# Mutating a nanobody against a cullin neddylation domain

The target is a cullin neddylation domain-containing protein from Digenea.

Target sequence: MPLTPENQVQSITVKESEPERQETRARADENRRYVIEATIVRVMKARKTLGHGQLVVEVIEQLKSRFVPTPVMIKQRIESLIEREFLARMEDDRRVYRYLA

Starting nanobody, numbered sequentially along the chain: QVQLVESGGGLVQAGGSLRLSCAASRSIYGADYMGWYRQAPGKQRELVADISDDESTKYADSVKGRFTIARDNAKNTAYLQMNSLKPEDTAVYYCNAYFLDLGGLELWGQGTQVTVSS

Co-folded model of the target and the binder:
């Protein structure tokens, strides 16, 4: 009697499923956010105070060989760092940031 | 391609009121800050008021209590209500828009004259 089709071993080469593809993108996005934040902190630690436009330029310049962050991504990371009290907006010009030790 | 257009300036007697408007010439990405700066002859341009997209405001000390800024985000328009005007408020008033999402892009209007006579 031939083996029934249901008993044949199906070898499924596990490729990224839809949930696994979403997880992989999420880890890449998280890594990019971490890299942007670390770069912002490094620049601000050296500069102490810096305007938004200048900060964006320096972050892009330092990261351009790895990936080019968008200005939106950089803004979002700056806002996260402000909320977590690594940075503050200057009282006299909220477009300028100050490093908080 | 995008222009800011001011209106509402003019000549007014001390104690009077004016309402400035500033509108973008086309709707694009909303500005994170819109505001008004002024420059009197022989002086540096100074911030008068700005307002963020979440409507938080900042005012120069010299105008607090007399000026009120507001914005209509759907129309990309900012308004400056100026009450109890003084001769010291005489200046060219410039609308400004600032875009954090565009790396600090800054747009300026051409300015509107406000003259307060005593």
């Amino acid at each position: 009697m031939p083996l029934t089709p249901e008993n044949q071993v199906q070898s499924i080469t596990v490729k990224e499923s839809e949930p696994e593809r979403q997880e992989t993108r999420a880890r890449a996005d998280e890594n990019r956010r971490y890299v942007i934040e670390a770069t912002i902190v490094r620049v601000m630690k050296a500069r102490k105070t810096l305007g938004h436009g200048q900060l964006v330029v320096e972050v892009i310049e330092q990261l351009k060989s790895r990936f080019v962050p968008t200005p939106v991504m950089i803004k979002q990371r700056i806002e996260s760092l402000i909320e977590r009290e690594f940075l503050a907006r200057m009282e006299d010009d909220r477009r300028v940031y100050r490093y908080l030790a | 391609q995008v222009q800011l257009v001011e209106s509402g300036g003019g000549l007014v007697q001390a104690g009077g009121s004016l309402r400035l408007s500033c509108a973008a010439s086309r709707s694009i990405y909303g500005a994170d800050y819109m505001g008004w700066y002024r420059q009197a002859p022989g002086k540096q341009r100074e911030l008068v008021a700005d307002i963020s997209d979440d409507e938080s405001t900042k005012y120069a000390d010299s105008v607090k209590g007399r000026f009120t800024i507001a914005r209509d985000n759907a129309k990309n328009t900012a308004y400056l209500q100026m009450n109890s005007l003084k001769p010291e408020d005489t200046a060219v008033y410039y609308c400004n828009a600032y875009f954090l999402d565009l790396g600090g892009l800054e747009l300026w209007g051409q300015g509107t004259q406000v003259t307060v006579s005593s």

All structures and binding outcomes here are computed predictions, not measurements.

## Step 1: G103S

Q: What happens when the binder's G103, in CDR3, becomes serine?

A: The variant ranks far lower than the starting design, which remains the reference. G103 grazes the target's H52, G53, V56 and P71, and with serine the binder has no reliable pose. The loop may need glycine's small size or backbone freedom here.

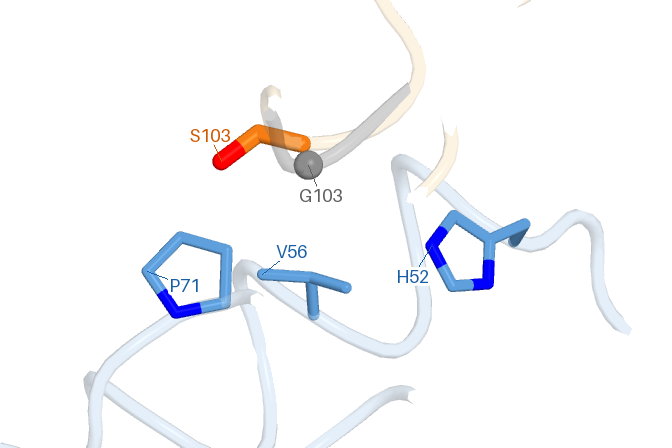
G103S near the target's H52, V56 and P71, with the old side chain gray, the new one orange and target residues blue. Only one of the repeated predictions is pictured each time, with dashes for its possible hydrogen bonds; the description keeps to bonds found in a majority of the models.

## Step 2: L102K and G104N

Q: How do lysine and asparagine fare on either side of that glycine?

A: Together they are predicted to destabilize the complex greatly, and neither is kept. The binder's L102 only brushes target P71, and G104 brushes target H52. Such light contacts do not explain why the pose becomes uncertain, though the loop's shape may change.

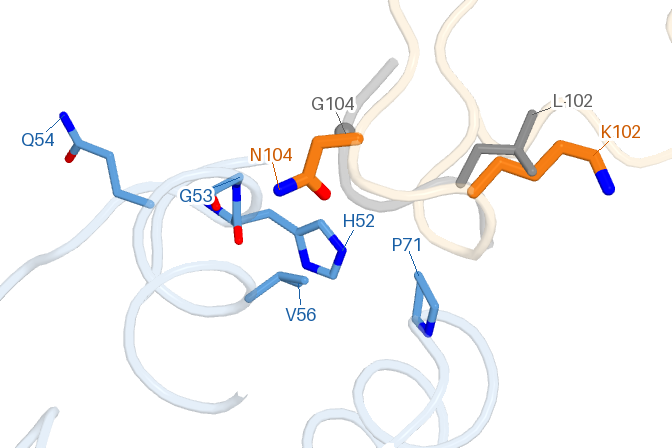
L102K and G104N overlaid on the earlier pose, near target H52, V56 and P71.

## Step 3: Y98H

Q: Can histidine replace the binder's Y98 in CDR3?

A: It ranks far lower and is dropped. Y98 lies against target R95, and the histidine variant cannot be placed with confidence. In this setting, the smaller ring may support the arginine less well.

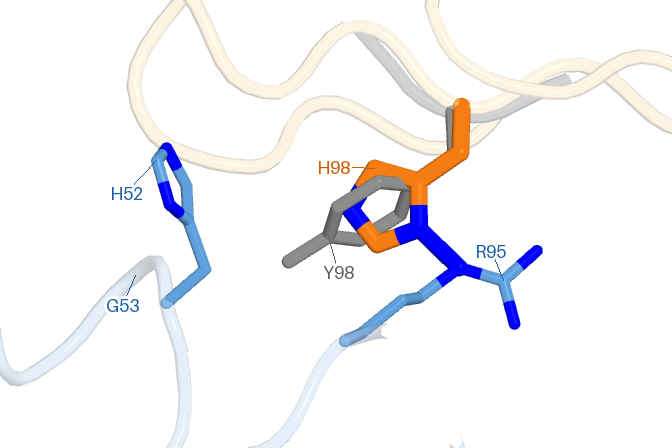
Y98H beside target H52, G53 and R95.

## Step 4: K58L and L100E

Q: What if the binder trades a lysine for leucine in CDR2, and a leucine for glutamate in CDR3?

A: The pair is predicted to stabilize the complex and becomes the reference. L58 still rests on target D92 but loses the lysine's hydrogen bond to the backbone of target E91. E100 keeps the leucine's backbone hydrogen bond to target H52 and its packing on H52 and K75. It adds salt bridges to target K75 and R89, despite the like charge of target E79 nearby.

Elsewhere, binder D50 gains a salt bridge to target R95, and binder D101 stops packing on target K75. Better charge matching is a plausible cause, but neither mutation is tested alone.

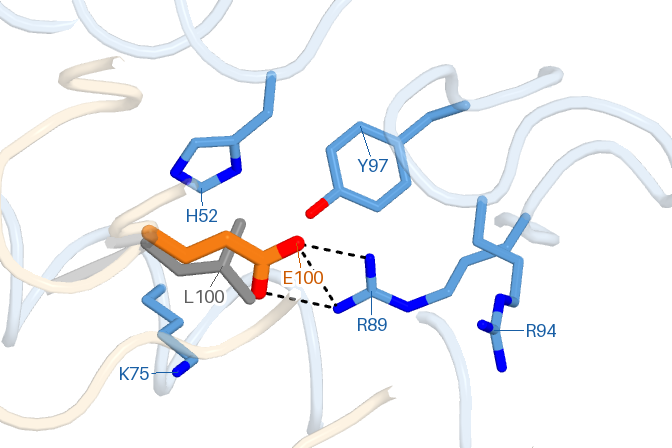
L100E among target H52, K75, R89, R94 and Y97.

## Step 5: D101S and G104L

Q: How does CDR3 respond to serine at 101 and leucine at 104?

A: The design ranks much lower, so the reference stands. Binder D101 packs on target V72 and forms a salt bridge with K75, while G104 skims target H52 and G53. No dependable pose emerges. The lost charge, the added bulk or both could be responsible.

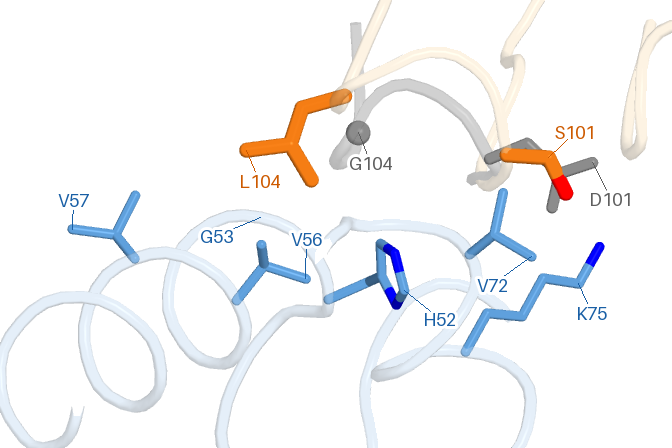
D101S and G104L near target H52, G53, V72 and K75.

## Step 6: Y98D and G103M

Q: What do aspartate at 98 and methionine at 103 do in CDR3?

A: A large destabilization is predicted, and both are discarded. Aspartate could in principle pair with target R95, but it removes the ring lying against that arginine. Methionine fills the glycine's place near target V56 and P71. Without a credible pose, their effects cannot be separated.

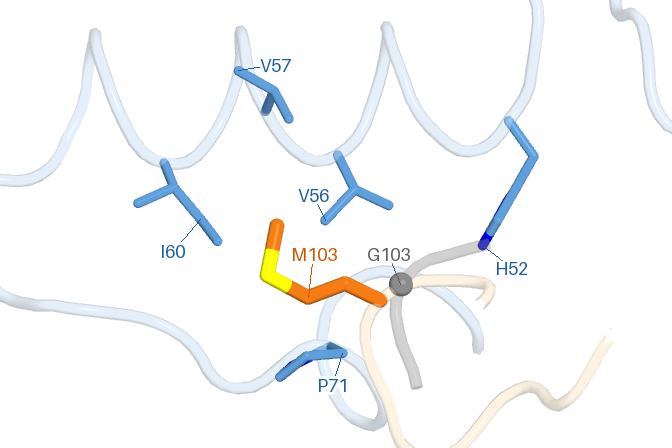
G103M near target H52, V56, I60 and P71.

## Step 7: Y98H

Q: How does histidine at 98 fare now that the binder carries L58 and E100?

A: Again it ranks far lower and is not kept. Giving up tyrosine's packing on target R95 once more leaves the binder's placement unresolved.

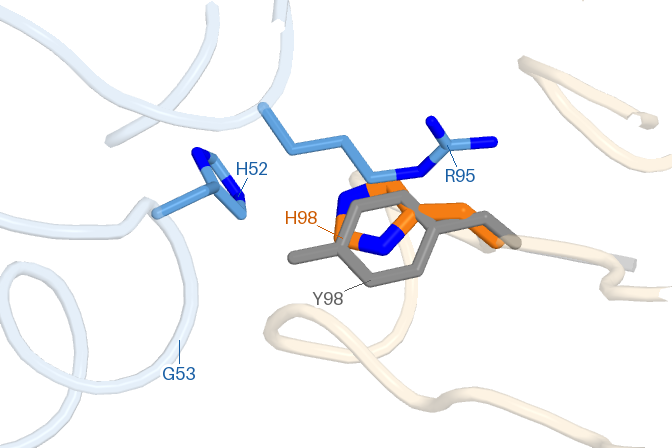
Y98H with target H52, G53 and R95.

## Step 8: Y33D

Q: What follows from turning the binder's Y33, in CDR1, into aspartate?

A: The complex is predicted to be much less stable, so tyrosine stays. Y33 hydrogen-bonds to target R89 and lies against R94 and R95. Aspartate complements their charge yet yields no convincing pose, suggesting that they need a broad surface to pack on here.

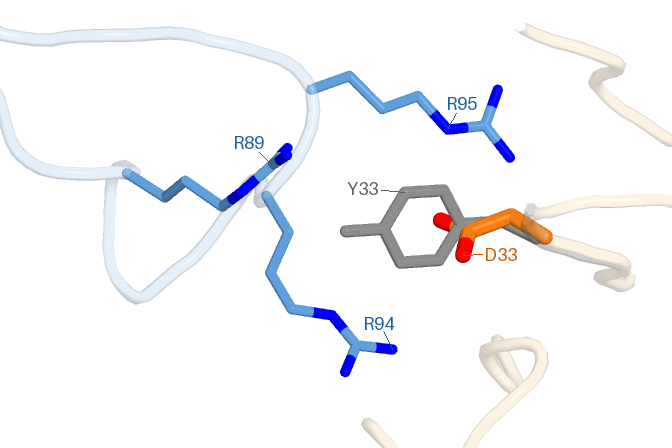
Y33D overlaid on the earlier pose, beside target R89, R94 and R95.

## Step 9: Y29A, E55G, L58K and Y98P

Q: What happens with alanine in CDR1, glycine and lysine in CDR2, and proline in CDR3?

A: This set ranks far below the reference and is dropped. Binder Y29 and E55 have no lasting target contact, L58 rests on target D92, and Y98 on target R95. The pose becomes uncertain. Proline is a suspect, since it removes the aromatic ring and constrains the backbone, but it is not isolated.

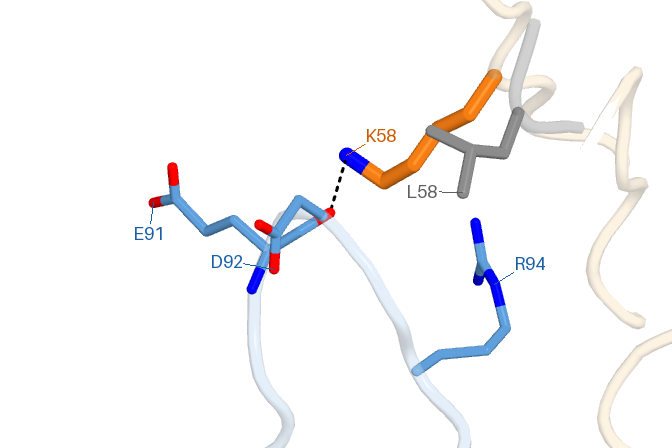
L58K near target E91, D92 and R94.

## Step 10: Y33F, S56D, Y98H and D101A

Q: How do phenylalanine in CDR1, aspartate in CDR2, and histidine and alanine in CDR3 work together?

A: The combination ranks higher and becomes the reference. F33 packs on target R89 and R94, giving up tyrosine's hydrogen bond to R89 and its contact with R95. Where serine hydrogen-bonded to target R94, D56 makes a salt bridge and a backbone hydrogen bond. H98 packs on target H52 as well as R95. A101 loses the salt bridge to target K75 and only grazes P71, V72 and K75.

Binder E100 gains a hydrogen bond to target Y97 and loses its backbone bond to H52. Binder D50 and N96 lose their polar links to target R95, and binder D32 now sits near the like-charged target E79. No single mutation can take the credit. Since Y98H alone ranks far lower twice, its effect appears to depend on the accompanying changes.

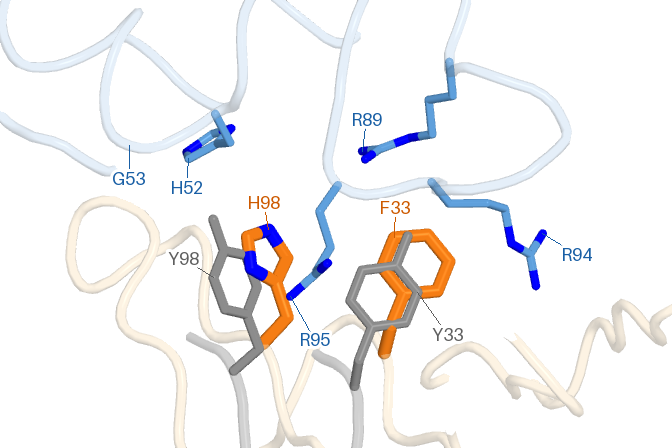
Y33F and Y98H among target H52, R89, R94 and R95.

## Step 11: E106D

Q: What does shortening the binder's E106, in CDR3, to aspartate do?

A: It is predicted to stabilize the complex and is carried forward. D106 keeps the salt bridge to target R95 and also packs against it. The binder's framework gains contacts too: Y37 hydrogen-bonds to target D93, L47 meets D92, and W108 meets R95. The shorter acid may let this target loop settle closer.

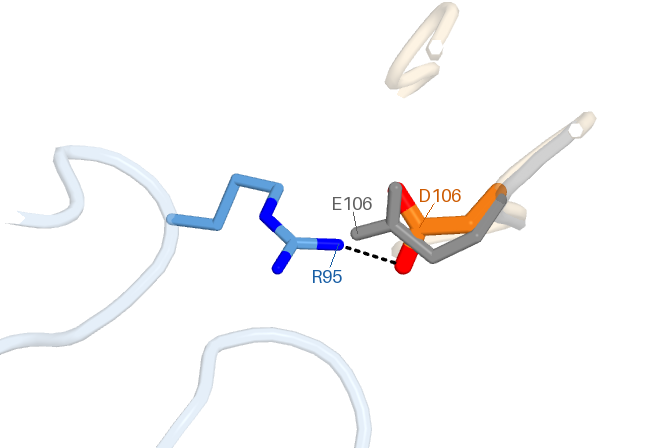
E106D beside target R95.

## Step 12: F33W, I51E, D56F and G103N

Q: What comes of tryptophan in CDR1, glutamate and phenylalanine in CDR2, and asparagine in CDR3?

A: The variant ranks far lower, leaving the reference unchanged, and has no trustworthy pose. Tryptophan enlarges the ring against target R89 and R94, glutamate charges a position that barely reaches R94, and D56F removes a salt bridge to it. The binder also loses G103, so several causes are possible.

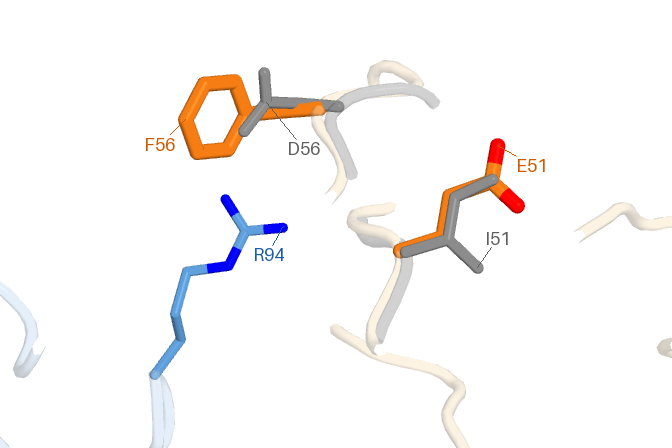
D56F and I51E overlaid on the earlier pose, beside target R94.

## Step 13: H98Y, E100N, A101F and G103H

Q: How does the binder fare with these four mutations, all in CDR3?

A: They are predicted to destabilize the complex severely and are not kept. The binder moves to a different pose. Y98 leaves target H52 and R95 for A38, V41 and F86. N100 hydrogen-bonds to the backbone of target Y34, and both N100 and F101 pack on that tyrosine. H103 brushes target R84 and F86. These contacts apparently cannot replace the old ones, including E100's links to target R89 and Y97.

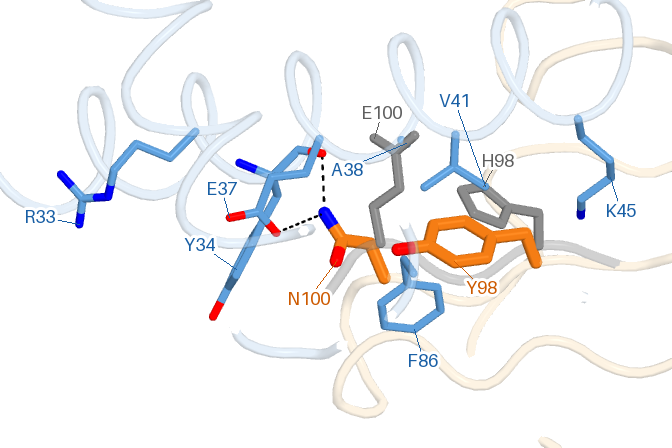
E100N and H98Y with the old binder overlaid on the new pose, near target Y34, A38, V41 and F86.

## Step 14: M34L

Q: What if the binder's M34, in CDR1, becomes leucine?

A: It ranks about level with the reference, which is retained. Neither side chain touches the target consistently, and both are hydrophobic and similar in size.

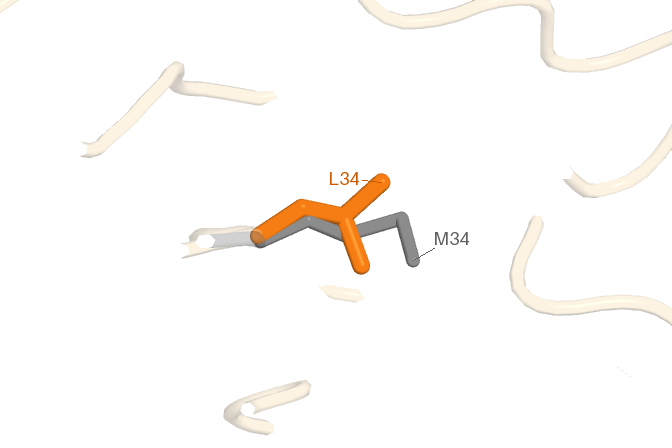
M34L, with no target residue close enough to draw.

## Step 15: L58W

Q: How does tryptophan do at the binder's position 58 in CDR2?

A: The prediction is a much less stable complex, so leucine stays. L58 by now packs on target R94, and with tryptophan no clear pose is found. The large ring may not fit beside that loop.

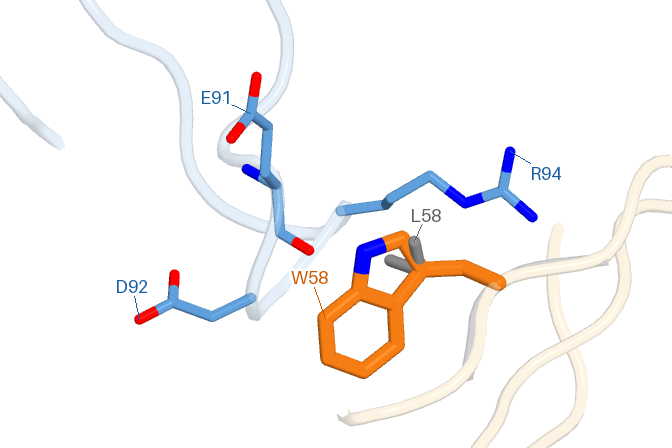
L58W overlaid on the earlier pose, near target E91, D92 and R94.

## Step 16: D50W, T57F, G103M and D106W

Q: What do two aromatics in CDR2 do alongside methionine and tryptophan in CDR3?

A: They rank far lower and are discarded. The binder loses D50's salt bridge to target R94 and D106's to R95, and gains bulk at the lightly contacting positions 57 and 103. Lost charge pairing or crowding could explain why its placement is no longer reliable.

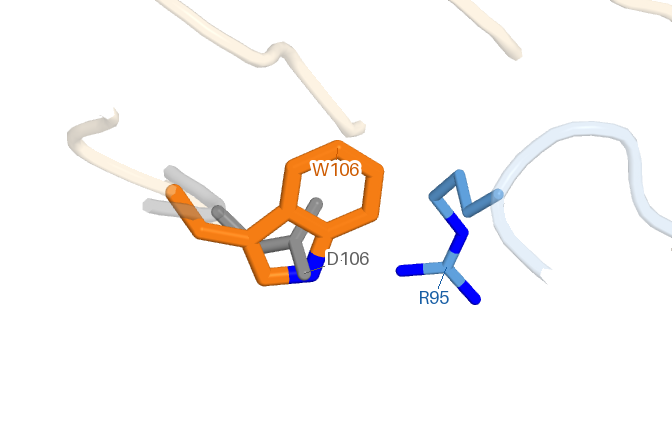
D106W overlaid on the earlier pose, beside target R95.

## Step 17: M34L and E55L

Q: What about leucine at both 34 in CDR1 and 55 in CDR2?

A: Predicted stability is essentially unchanged, and the reference stays. Neither binder position makes steady contact with the target before or after, which fits the lack of effect.

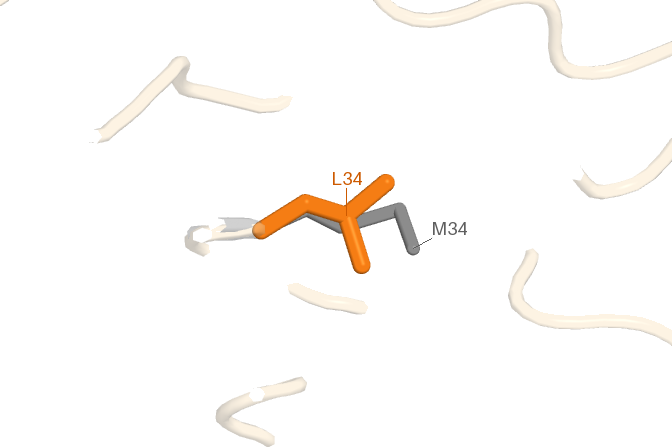
M34L, with no target residue within drawing range.

## The resulting design

The best design comes from step 11 and carries Y33F, S56D, K58L, Y98H, L100E, D101A and E106D. It ranks far higher than the start, with a confidently predicted interface.

Final sequence: QVQLVESGGGLVQAGGSLRLSCAASRSIYGADFMGWYRQAPGKQRELVADISDDEDTLYADSVKGRFTIARDNAKNTAYLQMNSLKPEDTAVYYCNAHFEALGGLDLWGQGTQVTVSS

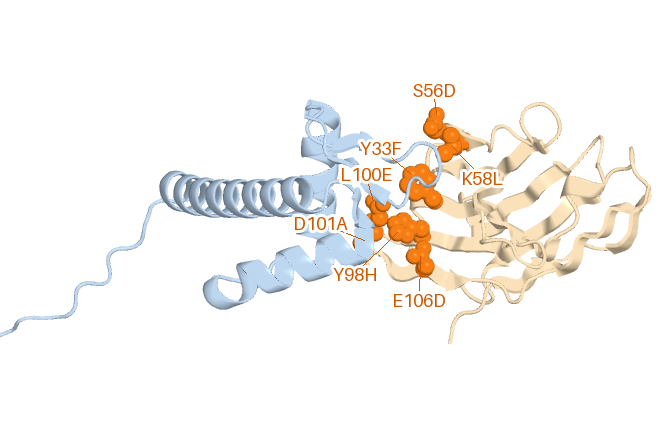
The whole final complex, with the target pale blue, the binder pale orange and side chains that differ from the start as orange spheres.

## What this target wants

The predictions favor acidic side chains facing the target's basic residues: binder D50 and D56 at R94, D106 at R95, E100 at R89, and D32 at K75. At 106, aspartate ranks above glutamate.

They also favor packing around those charges. The binder supplies an aromatic ring at 33 against target R89 and R94, leucine at 58 against R94, and a ring at 98 against R95. Histidine at 98 is favored only together with F33, D56 and A101. Framework residues Y37, L47 and W108 complete the contact with the target's D92–R95 loop.

The predictions argue against an acid in place of the ring at binder position 33, tryptophan at 58, and serine at 103. Every other variant that replaces G103 or G104 also ranks far lower, though always with additional mutations, so both glycines are best kept.